Side-chain swaps in a minibinder against a Lactobacillus delbrueckii XRE family regulator

The target was an XRE family transcriptional regulator from Lactobacillus delbrueckii, or possibly one domain of it. Its binding site spanned helical segments and the loops beside them.

Target sequence: MIRQNSDVRAAIKASGLKQYEVATLMNVSASYLSQLLLQPLSEGHKKRIMAAIKQGESLKGEQE

Starting minibinder, 84 residues: PSRRARRVLRALDEAERQVRAYAARTGDPLAADALRLLDKVRRFVEKHGDDRRELARLFDEVLMLVVGNRELSDIAMDAYVRSQ

In silico complex, binder last:
């Protein structure tokens, strides 16, 4: 795989969330998140993305 | 100004301080552009107060400007989150 941030991209895929849904949970534009994922992520950005994934997974669990 | 507008202004104060410190340490000319856009956000809040949609749009400009710079990107994102 030649894309940056394969661990984060895999976490989004495993969550069942679309990338734009993660952006919405982070309250950022989908364009921004797309560009951010093309960069080596700082620790802070990685934590924020992972928190948004967890939030989205939790919301899905509550509806189920 | 509203409590939320004061929170945004304080977040901008901290971000500007950190960007100036970055500039002093690195000499990176991107810092000047980041400060200009942060000042644009400040001017909006001082004149119009807080407006969630417009603040998100203005912060998107800052975030996109610095997306390729790890330190400035962290500073800008922290300011945006604190403004929420």
């Amino acid at each position: 795989m030649i894309r940056q941030n394969s661990d984060v991209r895999a976490a989004i895929k495993a969550s069942g969330l679309k990338q734009y849904e993660v952006a919405t949970l982070m309250n950022v534009s989908a364009s921004y998140l797309s560009q951010l994922l093309l960069q080596p992520l700082s620790e802070g950005h990685k934590k924020r993305i992972m928190a948004a994934i967890k939030q989205g997974e939790s919301l899905k669990g509550e509806q189920e | 100004p509203s409590r939320r507008a004061r929170r945004v202004l304080r977040a901008l104060d901290e971000a500007e301080r950190q960007v100036r410190a970055y500039a002093a340490r690195t000499g990176d000319p991107l810092a000047a552009d980041a400060l200009r856009l942060l000042d644009k956000v400040r001017r909006f809040v001082e004149k119009h107060g807080d407006d969630r949609r417009e603040l998100a749009r203005l912060f998107d400009e800052v975030l996109m400007l610095v997306v390729g710079n790890r330190e400035l990107s962290d500073i800008a994102m922290d300011a945006y989150v604190r403004s929420q």

The site comprised target Ser31, Tyr32, Gln35, Leu36, Gly44, His45 and Arg48 in helices, and Asn27, Val28, Ser29, Gln39 and Ser42 in loops. The starting binder faced it with helices 3 and 4 and their adjoining loops. All structures and outcomes here were predictions, with no experimental measurement behind them. Every swap was made in the binder, and each mutant was built on and compared with the baseline, the best design up to that point.

1. The R52K mutant ranked lower than the starting design. Binder Arg52, in helix 3, had no stable contact with the target, yet with lysine there the complex could not be modelled reliably. The positive charge was conserved, and the contacts did not explain the drop.

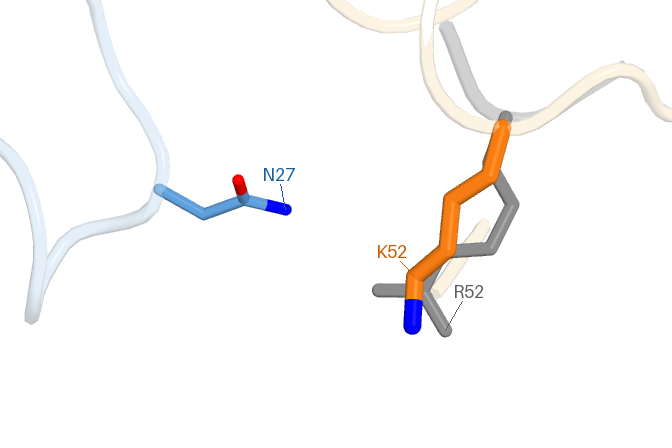
The R52K swap with target Asn27, showing the old side chain in gray, the new one in orange and the target in blue. These views use one predicted model apiece and draw its polar contacts as dashes; the discussion ignores those that don't recur across predictions.

2. Together, V67T and D74S were expected to reduce affinity sharply. Binder Val67, in the loop between helices 3 and 4, had nestled against target Tyr32, Gln35 and Leu36, while Asp74 in binder helix 4 hydrogen-bonded to target Ser42. The mutant had no dependable binding mode. A hydroxyl in a largely nonpolar contact, or a shorter reach toward Ser42, could have been responsible.

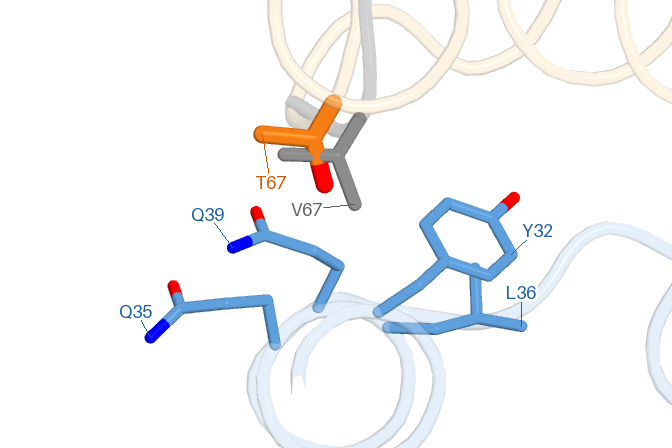
The V67T swap, overlaid on the earlier design's pose, with target Tyr32, Gln35, Leu36 and Gln39.

3. D78E was predicted to boost binding and was carried into the baseline. Both aspartate and glutamate at this helix 4 position formed a salt bridge with target Arg48. The extra methylene probably let the carboxylate meet the arginine with less strain.

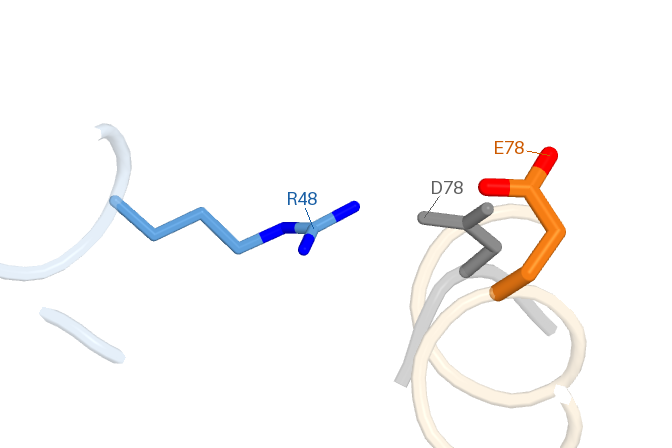
The D78E swap with target Arg48.

4. The calculation strongly disfavored R70K. In the baseline, Arg70 of binder helix 4 hydrogen-bonded to the backbone of target Leu41 and lay against target Ser42. The lysine mutant could not be placed on the target with confidence. Keeping the charge was evidently insufficient, but the cause of so large a drop remained unclear.

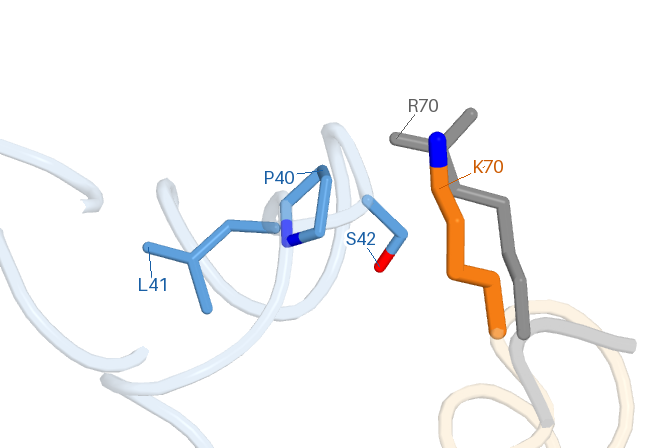
The R70K swap with target Pro40, Leu41 and Ser42.

5. A mutant combining D60E and Y80H was inferior by the score. Glu60, in binder helix 3, kept the hydrogen bond that aspartate had made to target Ser29. In helix 4, binder Tyr80 had bonded to the backbone and side chain of target Asn27, whereas His80 bonded only to the backbone. The smaller ring or the more flexible acid may have fitted less well, but their effects were not separated.

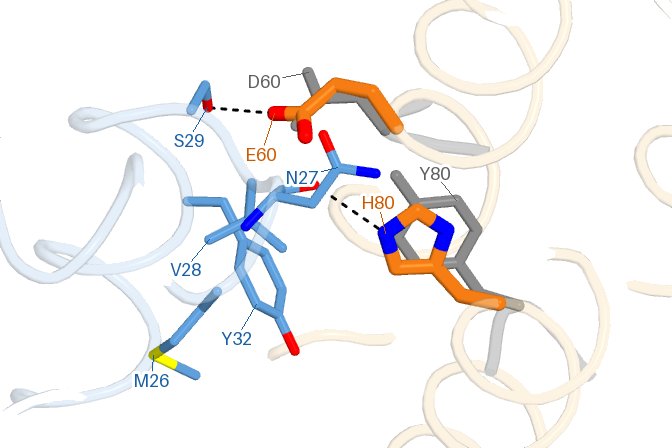
The Y80H and D60E swaps with target Met26, Asn27, Val28, Ser29 and Tyr32.

6. Pairing D60E with M64K was predicted to diminish binding greatly. Binder Glu60 again bonded to target Ser29. Lys64, in binder helix 3, retained methionine's packing against target Tyr32 and Gln35 and added packing and a hydrogen bond at target Ser31, while binder Tyr80 lost its bond to the target Asn27 side chain. The cost of partly burying a charge may have outweighed the new bond, although M64K was not tested alone.

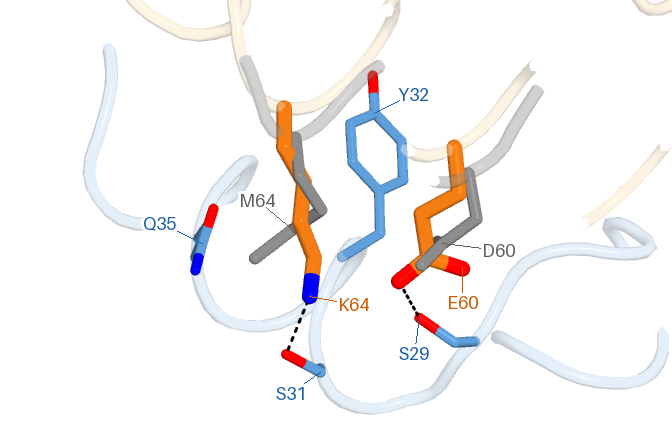
The M64K and D60E swaps with target Ser29, Ser31, Tyr32 and Gln35.

7. M64L ranked far lower than the baseline. Binder Met64 had rested on target Tyr32 and Gln35, and leucine left the docking uncertain. Since both residues are hydrophobic, this surface seemed to need the shape of methionine's slender, unbranched chain as well as its nonpolar character.

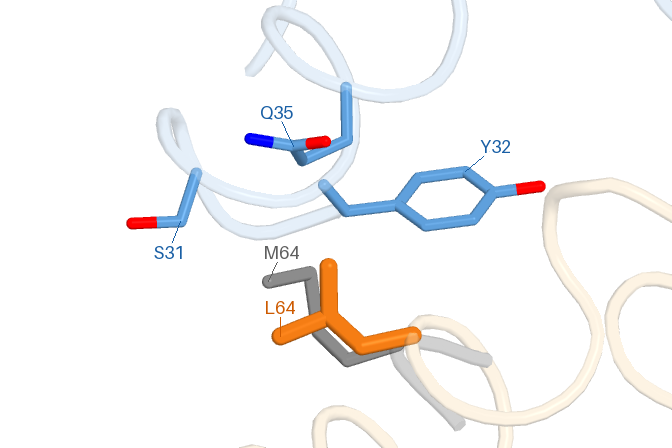
The M64L swap with target Ser31, Tyr32 and Gln35.

8. The double swap V67I and D74E was heavily disfavored by the calculation. No reliable complex emerged to replace the one in which binder Val67 met target Tyr32, Gln35 and Leu36 and binder Asp74 bonded to target Ser42. Each swap kept the chemistry and added a carbon, suggesting that at least one position had little room to spare.

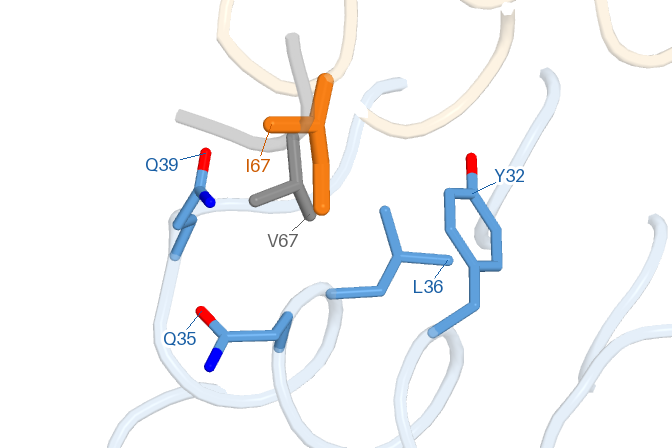
The V67I swap with target Tyr32, Gln35, Leu36 and Gln39.

9. D50Y with R70P was superior by the score, and both swaps entered the baseline. Binder loop position 50 made no lasting target contact before or after. Pro70 gave up arginine's contacts with target Leu41 and Ser42, and binder Tyr80 lost its bond to the target Asn27 side chain, so the contacts did not account for the gain. Proline may have stiffened the beginning of helix 4, but neither swap could be credited individually.

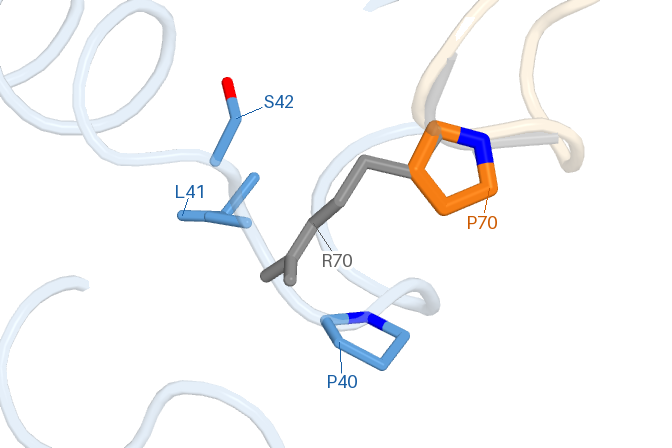
The R70P swap with target Pro40, Leu41 and Ser42.

10. Q84H was expected to reduce affinity. The binder's last residue only grazed target Asn27, whether as glutamine or as histidine, so the contacts offered no reason for the difference.

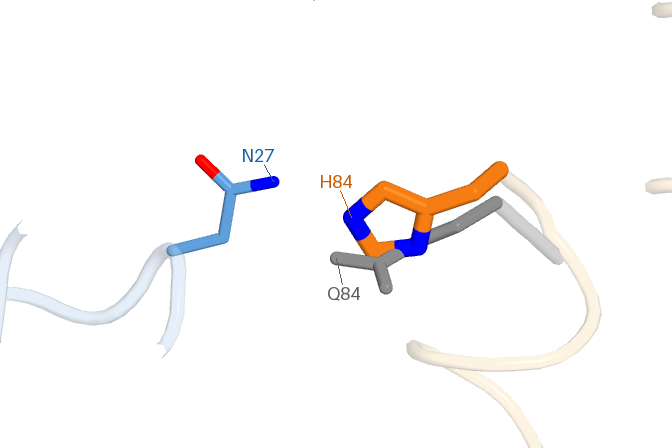
The Q84H swap with target Asn27.

11. With D60H and L63W, the design was far inferior by the score. In binder helix 3, Asp60 had hydrogen-bonded to target Ser29 and Leu63 had leaned on target Tyr32. The mutant found no convincing orientation. The bulky indole may have crowded Tyr32, or histidine may have been a poor substitute for a carboxylate facing a serine.

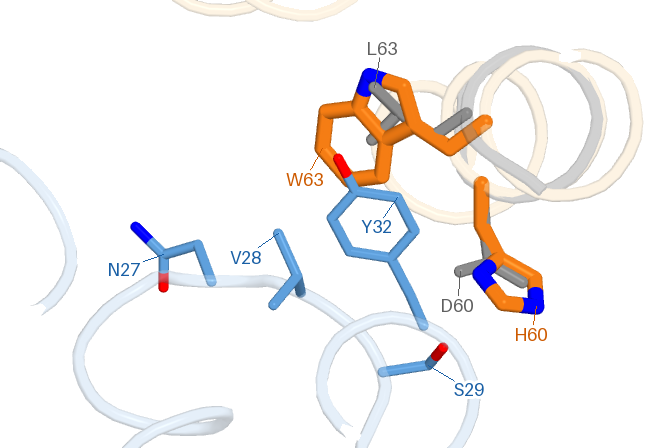
The L63W and D60H swaps, overlaid on the earlier design's pose, with target Asn27, Val28, Ser29 and Tyr32.

12. D60K and L63I together ranked much lower. The prediction no longer settled on a complex, leaving the former contacts with target Ser29 and Tyr32 in doubt. Lysine reversed the charge and removed a hydrogen-bond acceptor, while isoleucine moved the branch point next to the backbone. Either could have spoiled the fit of helix 3.

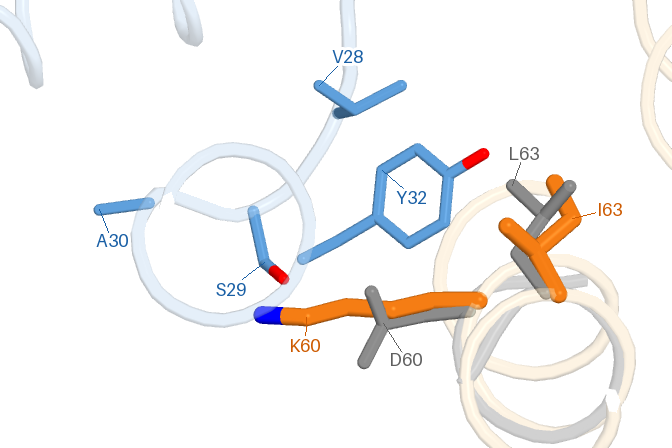
The D60K and L63I swaps, overlaid on the earlier design's pose, with target Val28, Ser29, Ala30 and Tyr32.

13. S73G was expected to enhance affinity, and this mutant became the baseline. Ser73 in binder helix 4 had hydrogen-bonded to target His45, which glycine merely brushed. Losing a bond did not explain the gain, particularly as glycine usually destabilizes helices. Possibly, removing the side chain let neighboring residues settle more comfortably against the target.

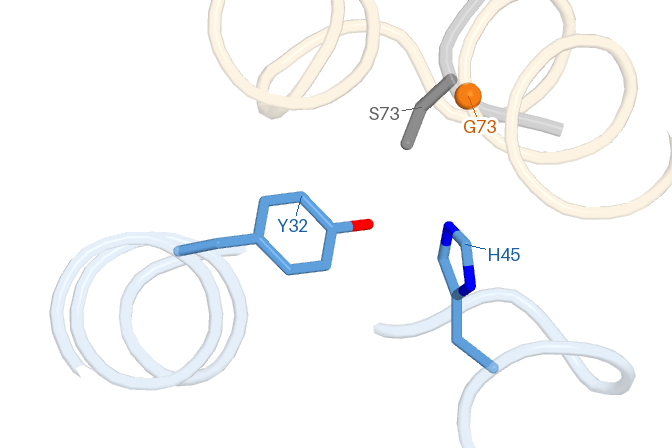
The S73G swap with target Tyr32 and His45.

14. For M77I, the calculation predicted greatly diminished binding. Met77 in binder helix 4 had lain against target Tyr32 and Arg48, whereas isoleucine contacted target His45 instead. The shorter, branched side chain apparently could not span the aromatic ring and the arginine.

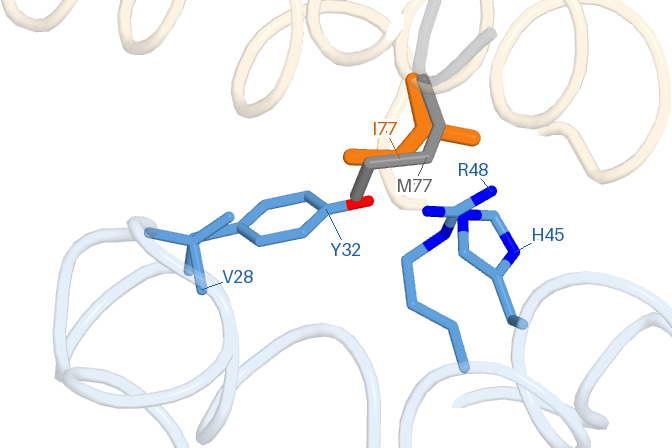
The M77I swap with target Val28, Tyr32, His45 and Arg48.

15. The mutant carrying L63V and V81I was strongly disfavored. Binder Leu63 had sat against target Tyr32, while Val81 in binder helix 4 made only glancing contact with target Arg48. No trustworthy arrangement was obtained after the swaps. Valine may have been too short to reach Tyr32, although added bulk at position 81 could also have contributed.

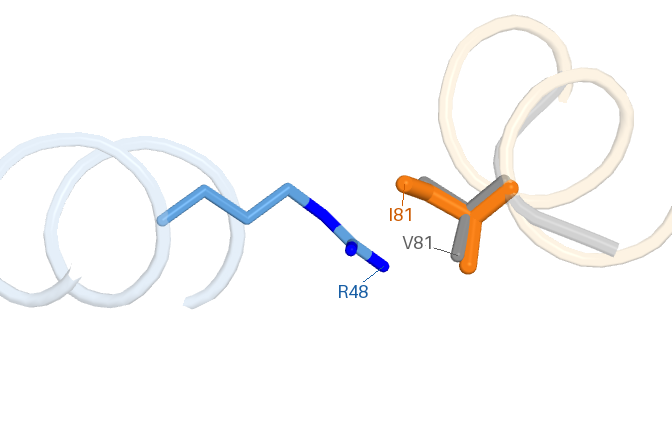
The V81I swap, overlaid on the earlier design's pose, with target Arg48.

16. D74K ranked far below the baseline. Binder Asp74 had hydrogen-bonded to target Ser42, and the lysine mutant lacked a well-defined bound position. A long, positive side chain probably suited neither that bond nor a region that included target His45 and Arg48.

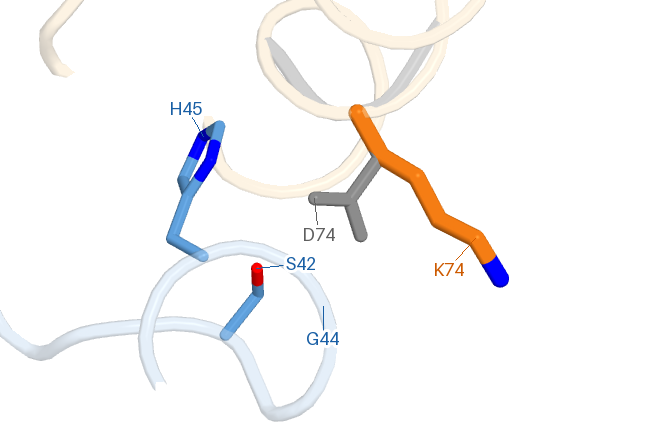
The D74K swap, overlaid on the earlier design's pose, with target Ser42, Gly44 and His45.

17. V67H was predicted to diminish binding severely. Binder Val67 had fitted against target Tyr32, Gln35 and Leu36, and histidine yielded no credible complex. Along with the double mutants containing threonine or isoleucine here, this single swap suggested a snug site for a small nonpolar side chain.

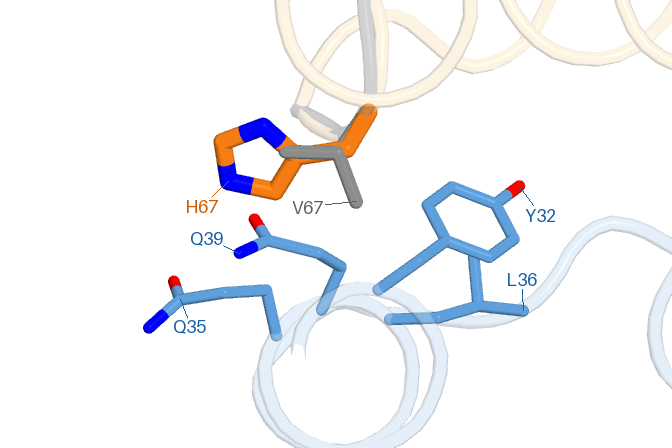
The V67H swap, overlaid on the earlier design's pose, with target Tyr32, Gln35, Leu36 and Gln39.

The best design overall was mutant 13, which carried D50Y, R70P, S73G and D78E. It ranked far higher than the starting design, and its interface was predicted with confidence.

Final sequence: PSRRARRVLRALDEAERQVRAYAARTGDPLAADALRLLDKVRRFVEKHGYDRRELARLFDEVLMLVVGNPELGDIAMEAYVRSQ

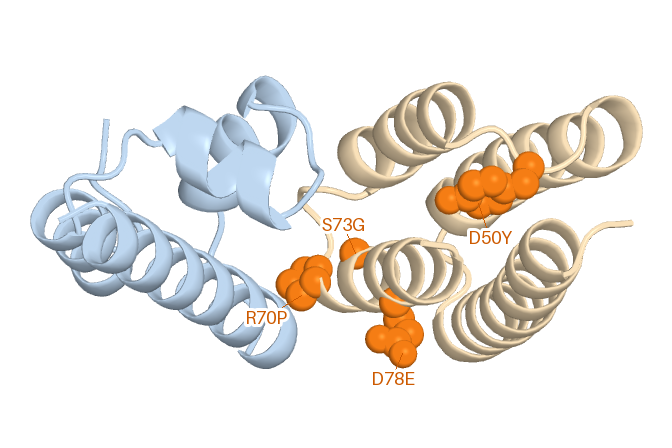
The whole final complex, with the target in pale blue, the binder in pale orange and the side chains that differ from the start as orange spheres.

The predictions favored a binder that surrounded target Tyr32 with nonpolar side chains of particular shapes: Leu63, Met64, Val67 and Met77. Binder Met64 also reached target Gln35, Val67 reached target Gln35 and Leu36, and Met77 reached target Arg48. Around this core, the favored polar pairings were binder Asp60 with target Ser29, binder Asp74 with target Ser42, binder Tyr80 with the target Asn27 backbone, and the longer acid, binder Glu78, with target Arg48. Glycine at binder position 73 and proline at 70, the latter tested only alongside Tyr50, were preferred despite giving up hydrogen bonds.

The calculations argued against replacing either core methionine with a branched residue, placing histidine at binder position 67, or placing lysine at 70 or 74, and less strongly against Lys52 or His84. Every mutant altering binder position 60 or 63 also ranked lower, though always with a second swap present. In the core, even chemically conservative swaps were disfavored, which suggested that side-chain shape mattered along with hydrophobicity.